Target, a flagellar export chaperone from Pseudomonadota: MNSAQTLMTYDAILAITGKMLAAAQNNKWDQLILLEQECRKLTDLLIKHDPEPILDKELLQKKVKIINQILADDAQIKAITEPWMIKLQDMLNANGHTRNLQHAYQPINNM

Starting nanobody, numbered sequentially rather than by an antibody scheme: EVQLVESGGGLVQAGGSLRLSCVASGITISDIVMAWYRQPPGNERDWVATITTVLTLYADSVKGRFTVSRDNAKNTLYLQMNSLEPEDTATYYCWDMDNLIWGQGTLVTVSS

All structures and binding outcomes here are predicted from models of the target–binder complex, not measured.

## Variant 1

Q: What does Leu57Ile/Trp95Thr do to the starting nanobody?

A: Predicted affinity falls. The mutations move a side-chain branch in CDR2 and replace a large aromatic ring in CDR3 with a small polar group. Neither design docks in a reliable position, so no contact explains the difference. The starting design remains the parent sequence.

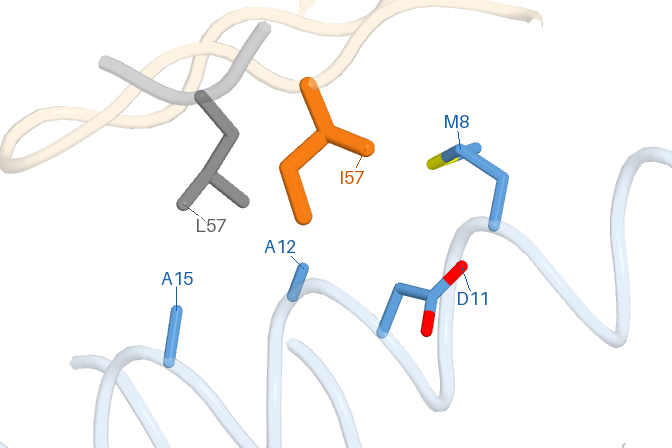
Leu57Ile near target Met8, Asp11, Ala12 and Ala15, with the old side chain gray, the new one orange and target residues blue. Here and below, any dashes link polar atoms that lie close in one sampled model; some don't hold up in repeat predictions, and the text doesn't count them.

## Variant 2

Q: How does Val33Thr/Thr53Ile fare?

A: It is computed to be unfavorable. CDR1 gains a hydroxyl and CDR2 loses one, with little change in size. The model still cannot place the binder with confidence, and the pair is dropped.

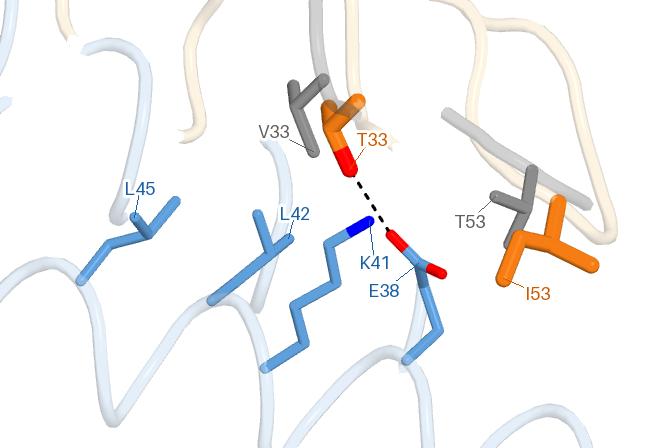
Val33Thr/Thr53Ile with target Glu38, Lys41, Leu42 and Leu45.

## Variant 3

Q: What follows from Ile32Val/Ala35Arg/Leu57Lys?

A: The variant is less likely to bind, by the model. It trims one CDR1 side chain and puts long, positive ones in CDR1 and CDR2. Without a dependable pose, the cause stays open. The parent sequence is unchanged.

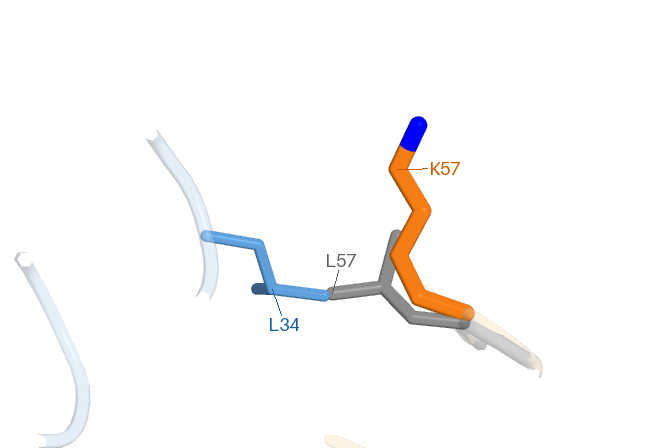
Leu57Lys near target Leu34, with the old binder laid onto the new pose.

## Variant 4

Q: What is the effect of Val33Leu/Thr52Leu/Leu55Lys?

A: It is expected to reduce affinity and is discarded. Leucines add hydrophobic bulk to CDR1 and CDR2, while another CDR2 position trades leucine for a charge. Docking remains uncertain, and no single mutation can be blamed.

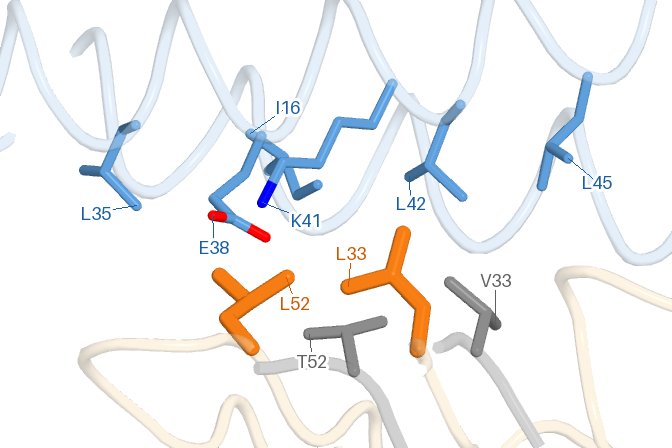
Val33Leu/Thr52Leu with target Ile16, Leu35, Glu38, Lys41, Leu42 and Leu45.

## Variant 5

Q: How does Thr53His perform alone?

A: Predicted affinity drops. An imidazole ring is bulkier than the CDR2 threonine it replaces, but there is no trustworthy pose in which to judge its fit. Thr53 stays.

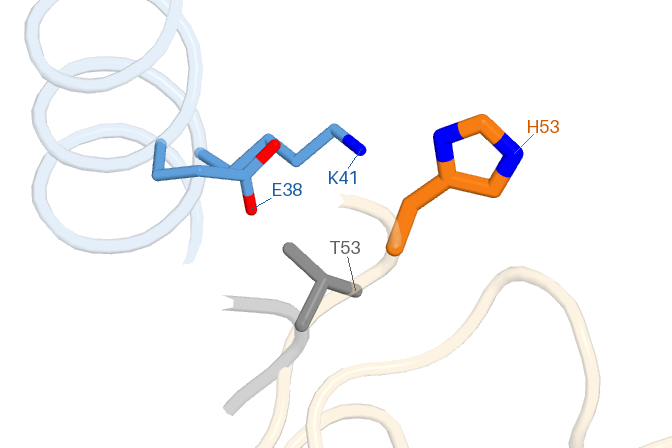
Thr53His beside target Glu38 and Lys41.

## Variant 6

Q: What happens with Val33Glu/Asp98Asn?

A: The pair is expected to enhance affinity, and it becomes the parent sequence. A confident pose now appears. In CDR1, Glu33 forms a salt bridge with target Lys41 and rests against target Glu38, despite their like charges. In CDR3, Asn98 makes a backbone hydrogen bond to target His49. The bridge may help fix the binder in place, though the mutations arrive together and the credit cannot be divided.

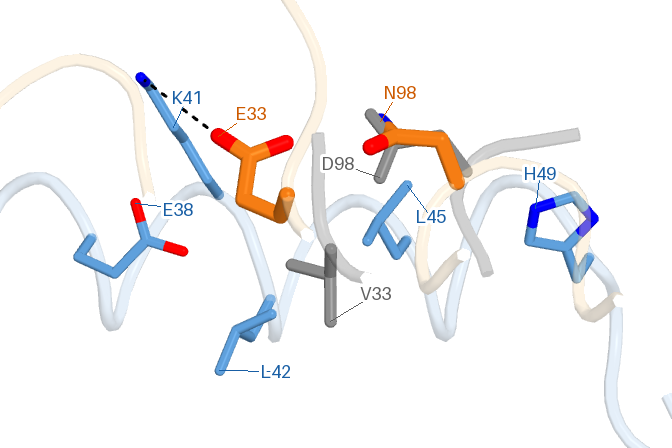
Val33Glu/Asp98Asn with target Glu38, Lys41, Leu42, Leu45 and His49.

## Variant 7

Q: What does Glu33Ile do to this new parent sequence?

A: It is computed to be unfavorable, so Glu33 stays. Isoleucine removes the repulsion with target Glu38 but also the salt bridge to target Lys41, and the pose becomes uncertain. With these neighboring residues, the bridge seems worth more than the repulsion costs.

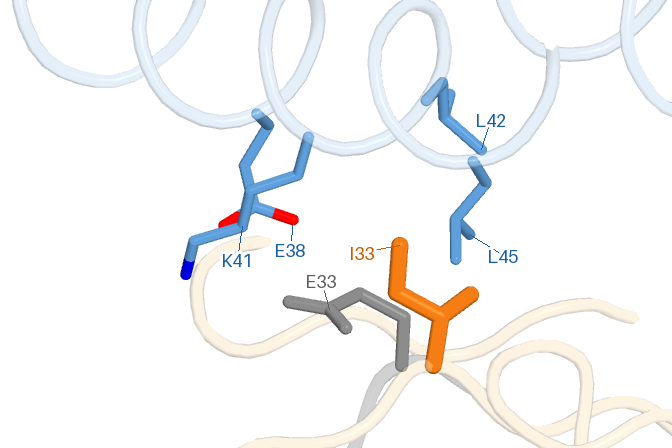
Glu33Ile with target Glu38, Lys41, Leu42 and Leu45.

## Variant 8

Q: And Glu33Ile/Thr53Ser?

A: Predicted affinity falls here too. The bridge to target Lys41 is gone, and binder Thr53, which only grazed that lysine, loses a methyl group. No reliable pose remains. Glu33Ile was unfavorable alone, so the serine need not be responsible. Neither is kept.

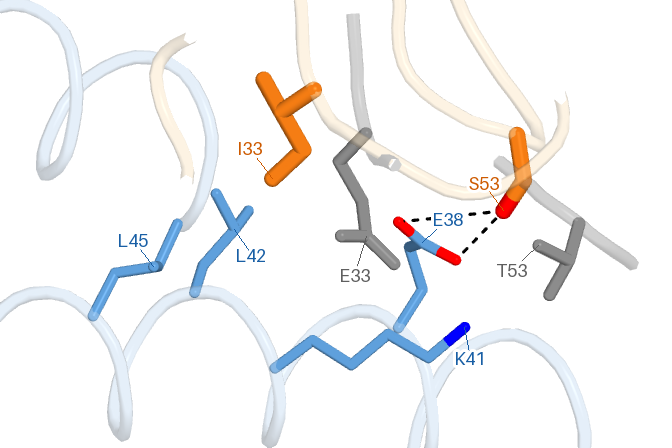
Glu33Ile/Thr53Ser with target Glu38, Lys41, Leu42 and Leu45.

## Variant 9

Q: What comes of Leu100Ser in CDR3?

A: The model makes this variant less likely to bind. Leu100 lies against target Met1 and His49 and makes a backbone hydrogen bond to target Gln5. With serine, the binder has no settled position. Serine has the same backbone groups, so the loss of hydrophobic bulk is the likelier cause. Leu100 is retained.

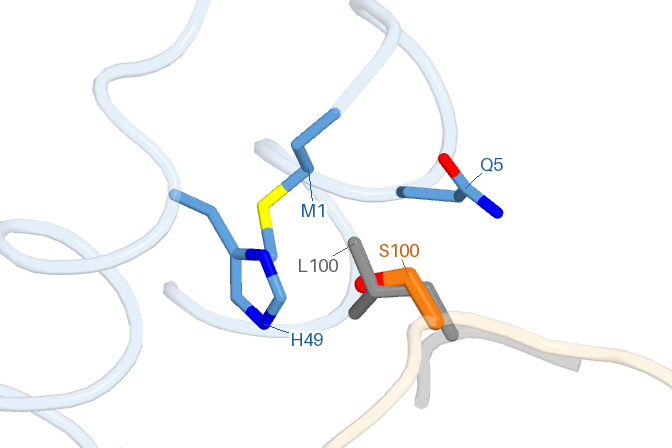
Leu100Ser with target Met1, Gln5 and His49.

## Variant 10

Q: How does Glu33Leu/Tyr58His compare with the parent sequence?

A: Predicted affinity falls sharply, and the pair is rejected. Leucine cannot reproduce the salt bridge to target Lys41, while histidine replaces a CDR2 tyrosine that only brushed target Lys19. The pose loses its definition. The missing bridge probably contributes, but the histidine's share is unknown.

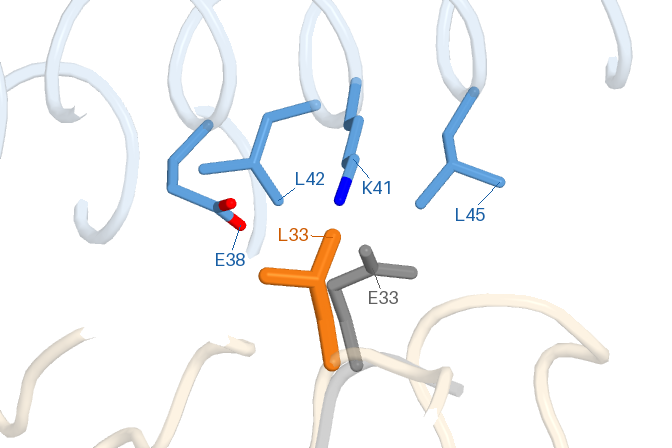
Glu33Leu with target Glu38, Lys41, Leu42 and Leu45.

## Variant 11

Q: What does Tyr58Phe change?

A: Predicted affinity rises, and Phe58 joins the parent sequence. The ring stays and the hydroxyl goes. Tyr58 had marginal contact with target Lys19, and Phe58 has no consistent target contact, so its contacts do not explain the gain. An indirect effect on how CDR2 sits is possible.

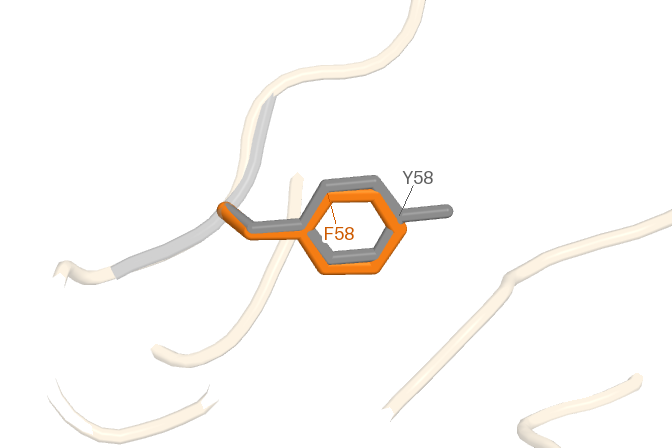
Tyr58Phe, with the old binder laid onto the new pose and no target residue close enough to draw.

## Variant 12

Q: What is the result of the reversion Asn98Asp?

A: It is expected to reduce affinity. Like Asn98, Asp98 touches target Leu45 and makes a backbone hydrogen bond to target His49, and it adds a salt bridge to target Lys41. These contacts do not account for the decline. One possibility is that Asp98 competes with binder Glu33 for the same lysine in an already acidic patch. Asn98 stays.

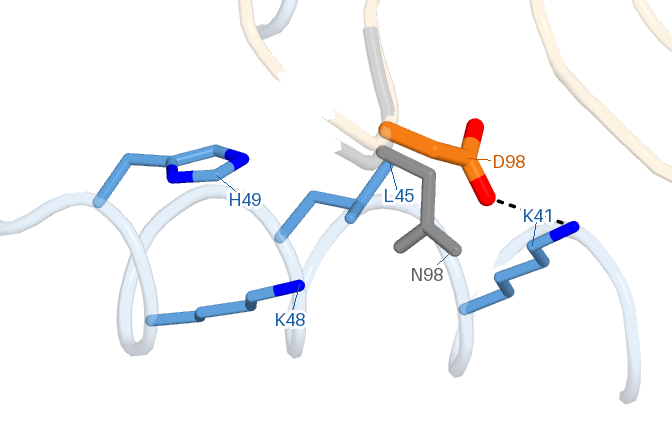
Asn98Asp with target Lys41, Leu45, Lys48 and His49.

## Variant 13

Q: How does Thr53Ser fare by itself?

A: It is computed to be unfavorable. In the current parent sequence, Thr53 hydrogen-bonds to target Glu38, whereas Ser53 merely skims target Lys41.

The binder also shifts. Its Tyr37 gains packing and a hydrogen bond with target Met8, and its Glu44 forms a salt bridge with target Lys62. Meanwhile, binder Trp47 and Thr50 leave Met8, and Asp31 loses its backbone hydrogen bond to target Lys41. Threonine's methyl group may help orient the hydroxyl, and Thr53 is kept.

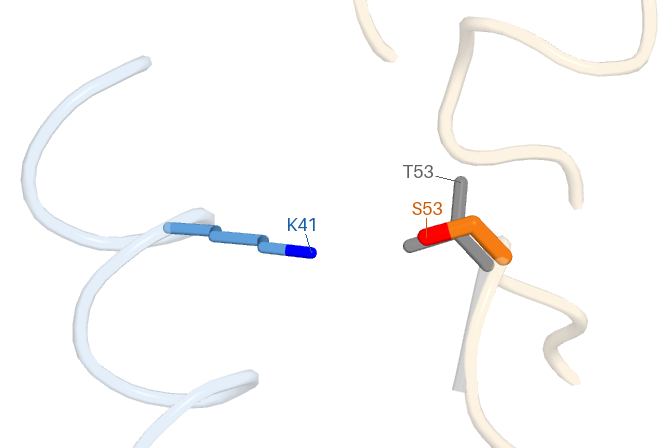
Thr53Ser near target Lys41, with the old binder laid onto the new pose.

## Variant 14

Q: What does Glu33Ile do now that Phe58 is present?

A: It is expected to reduce affinity greatly. Here Glu33 packs against target Glu38 and Leu42 as well as pairing with target Lys41. With isoleucine, the model no longer finds a convincing pose. This arrangement of the loops apparently still depends on the glutamate, which remains.

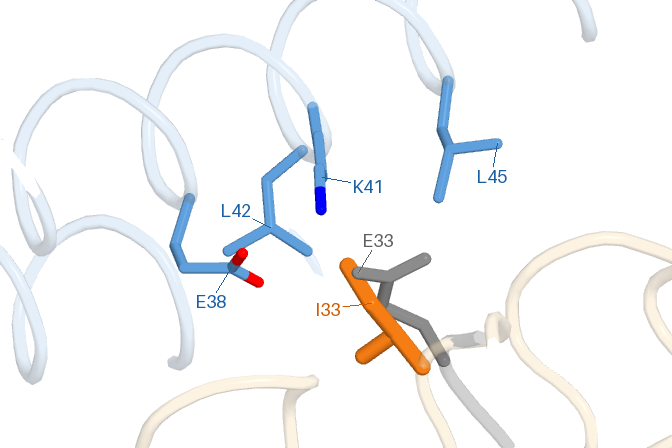
Glu33Ile with target Glu38, Lys41, Leu42 and Leu45.

## Variant 15

Q: What follows from Glu33Leu/Thr52Ser/Leu100Asn?

A: The variant is far less likely to bind, by the model. It removes the bridge to target Lys41, shrinks a CDR2 residue lying against target Glu38, and makes the leucine beside target His49 polar. Docking becomes unreliable. Any of these changes could contribute, and none is carried forward.

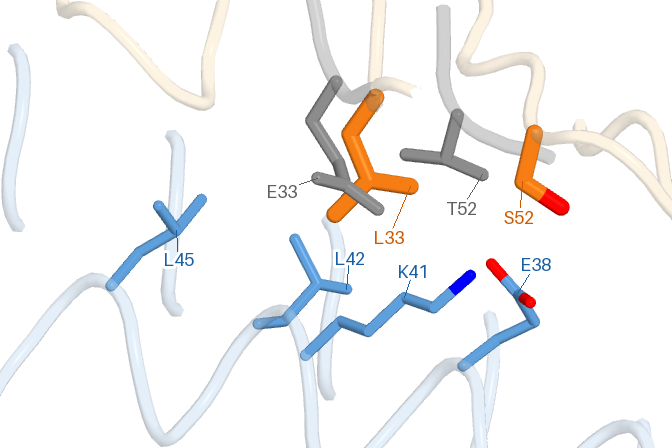
Glu33Leu/Thr52Ser with target Glu38, Lys41, Leu42 and Leu45.

## Variant 16

Q: What is the effect of Asp31Val/Trp95Ile?

A: Predicted affinity drops steeply. In CDR1, Asp31 made a backbone hydrogen bond to target Lys41, and in CDR3, Trp95 covered target Gln5 and Met8. The variant has no dependable pose. Isoleucine may be too small to replace the broad indole ring, although valine could also disturb CDR1. The parent sequence stands.

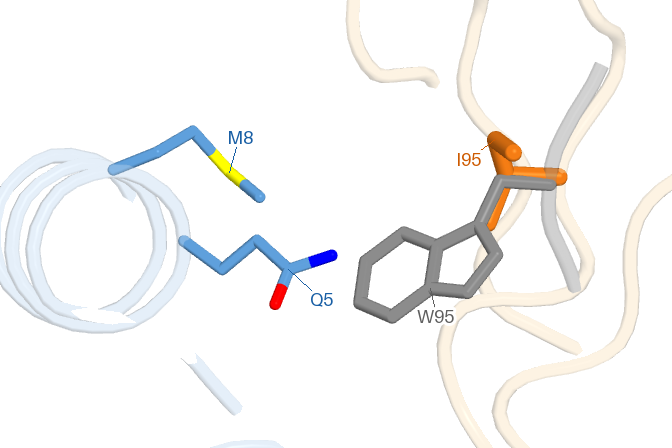
Trp95Ile with target Gln5 and Met8, the variant laid onto the earlier design's pose.

## Variant 17

Q: How does Glu33Ser/Asn98Thr perform?

A: It is computed to be strongly unfavorable and is set aside. Serine has neither the charge to pair with target Lys41 nor much surface to pack with. Threonine puts a branch near the backbone where Asn98 met target Leu45 and His49. The pose becomes uncertain, plausibly through both changes.

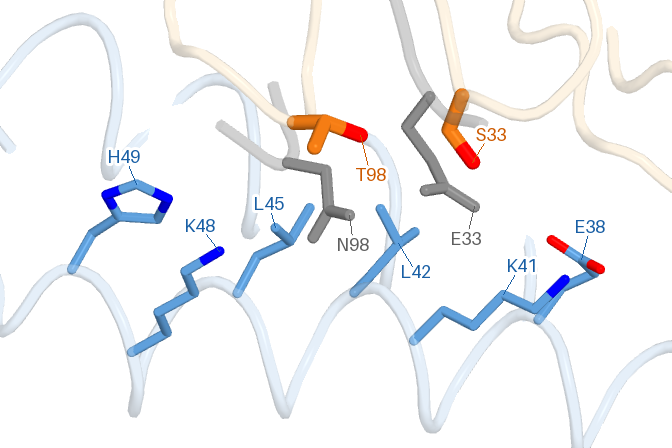
Glu33Ser/Asn98Thr with target Glu38, Lys41, Leu42, Leu45, Lys48 and His49.

## Variant 18

Q: What happens with Glu33Ile/Thr52Leu/Asn98Asp?

A: Predicted affinity rises substantially, and this variant becomes the parent sequence. Ile33 gives up the salt bridge and packs against target Lys41 and Leu45, ending the like-charge contact with target Glu38. Leu52 touches Glu38, as threonine did, and also reaches target Leu42. Asp98 leaves Leu45 and makes backbone hydrogen bonds to target Lys48 and His49.

The pose shifts, bringing in the framework: binder Tyr37 meets target Met8, Arg45 meets target Ala4, and Glu44 pairs with target Lys62. Lost are the hydrogen bonds from binder Asp31 to Lys41 and Thr53 to Glu38, along with Thr50's packing on Met8.

Glu33Ile and Asn98Asp were each unfavorable alone, so context matters. Ile33 and Leu52 may together form a hydrophobic patch that makes the salt bridge dispensable, while removing Glu33 may leave room for Asp98's charge. No variant isolates Leu52.

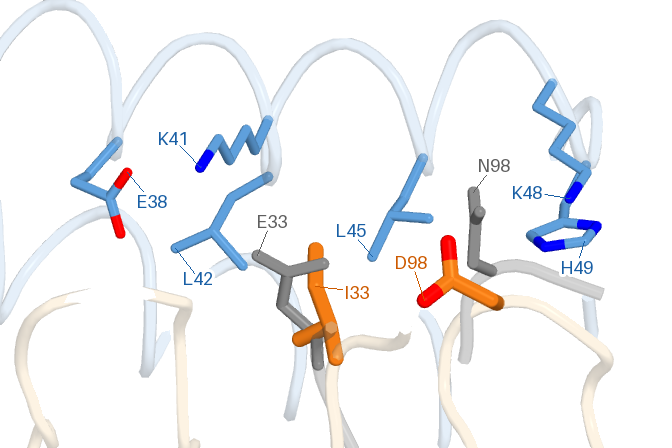
Glu33Ile/Asn98Asp with target Glu38, Lys41, Leu42, Leu45, Lys48 and His49.

## Variant 19

Q: What does Leu52Ile/Asp98Asn do?

A: It is expected to reduce affinity sharply, and neither mutation is kept. Ile52 retains target Glu38 and Leu42 and adds Ile16 and Lys41. Asn98 regains target Leu45 and holds the bond to His49, but loses the one to Lys48.

Elsewhere, binder Ile33 moves from Leu45 to Leu42, Leu55 gains a backbone hydrogen bond to Glu38, and Trp102 reaches target Met8. The framework contacts with target Lys62 and Ala4 disappear. Those losses may outweigh the additions, but the cost cannot be assigned to either mutation.

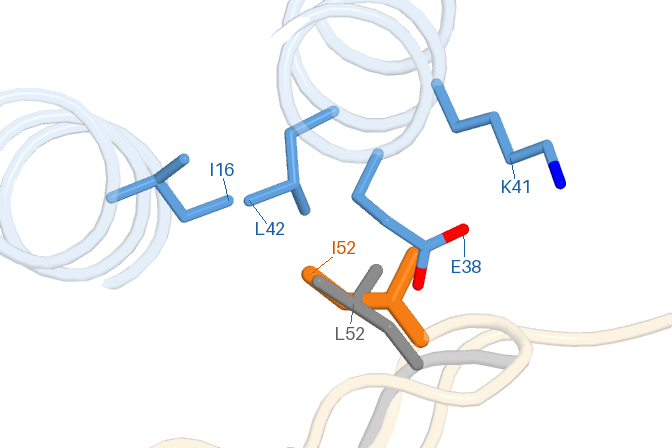
Leu52Ile with target Ile16, Glu38, Lys41 and Leu42.

## What the predictions favor

The best design is variant 18, which differs from the start by Val33Ile/Thr52Leu/Tyr58Phe. It has a confidently modeled interface and is predicted to bind far better than the start.

Its sequence: EVQLVESGGGLVQAGGSLRLSCVASGITISDIIMAWYRQPPGNERDWVATILTVLTLFADSVKGRFTVSRDNAKNTLYLQMNSLEPEDTATYYCWDMDNLIWGQGTLVTVSS

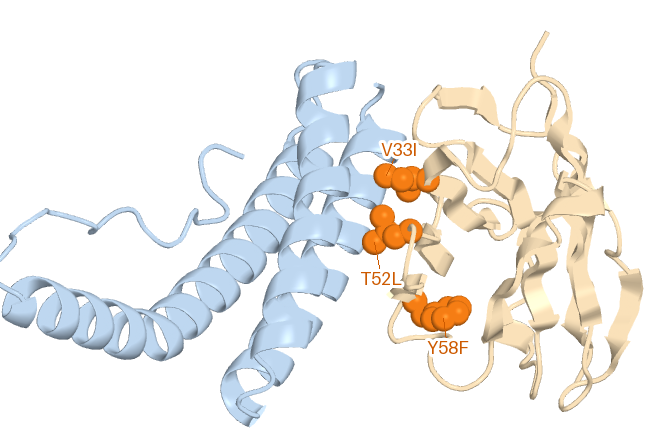
The whole final complex, with the target pale blue, the binder pale orange and side chains that differ from the start as orange spheres.

The predictions favor hydrophobic cover for this mostly helical site. Binder Ile33 and Leu52 span target Glu38, Lys41, Leu42 and Leu45. Val54, Leu55 and Leu57 extend that cover over target Ala12, Ala15, Ile16, Lys19, Leu34 and Leu35. Aromatic Tyr37, Trp47 and Trp95 gather around target Met8, joined by Arg45. Binder Met97 lies against target Thr9 and Leu45, and Leu100 against target Met1 and His49. Several of these residues were never varied, so their support comes only from the modeled structure.

Polar contacts complete the interface. Binder Thr53 makes a backbone hydrogen bond to target Glu38 and a hydrogen bond to Lys41, Asp98 bonds through backbone to target Lys48 and His49, and Glu44 pairs with target Lys62. Phenylalanine is preferred to tyrosine at binder position 58, without steady target contact.

The predictions argue against serine or histidine at binder position 53, serine at 100 and, less directly, smaller residues at 95. Positions 33, 52 and 98 are best chosen together: Glu33 is favored with Thr52 and Asn98, while Ile33 is favored with Leu52 and Asp98. The partial mixtures tried against those sets are computed to be unfavorable, even when they add a salt bridge or extra packing.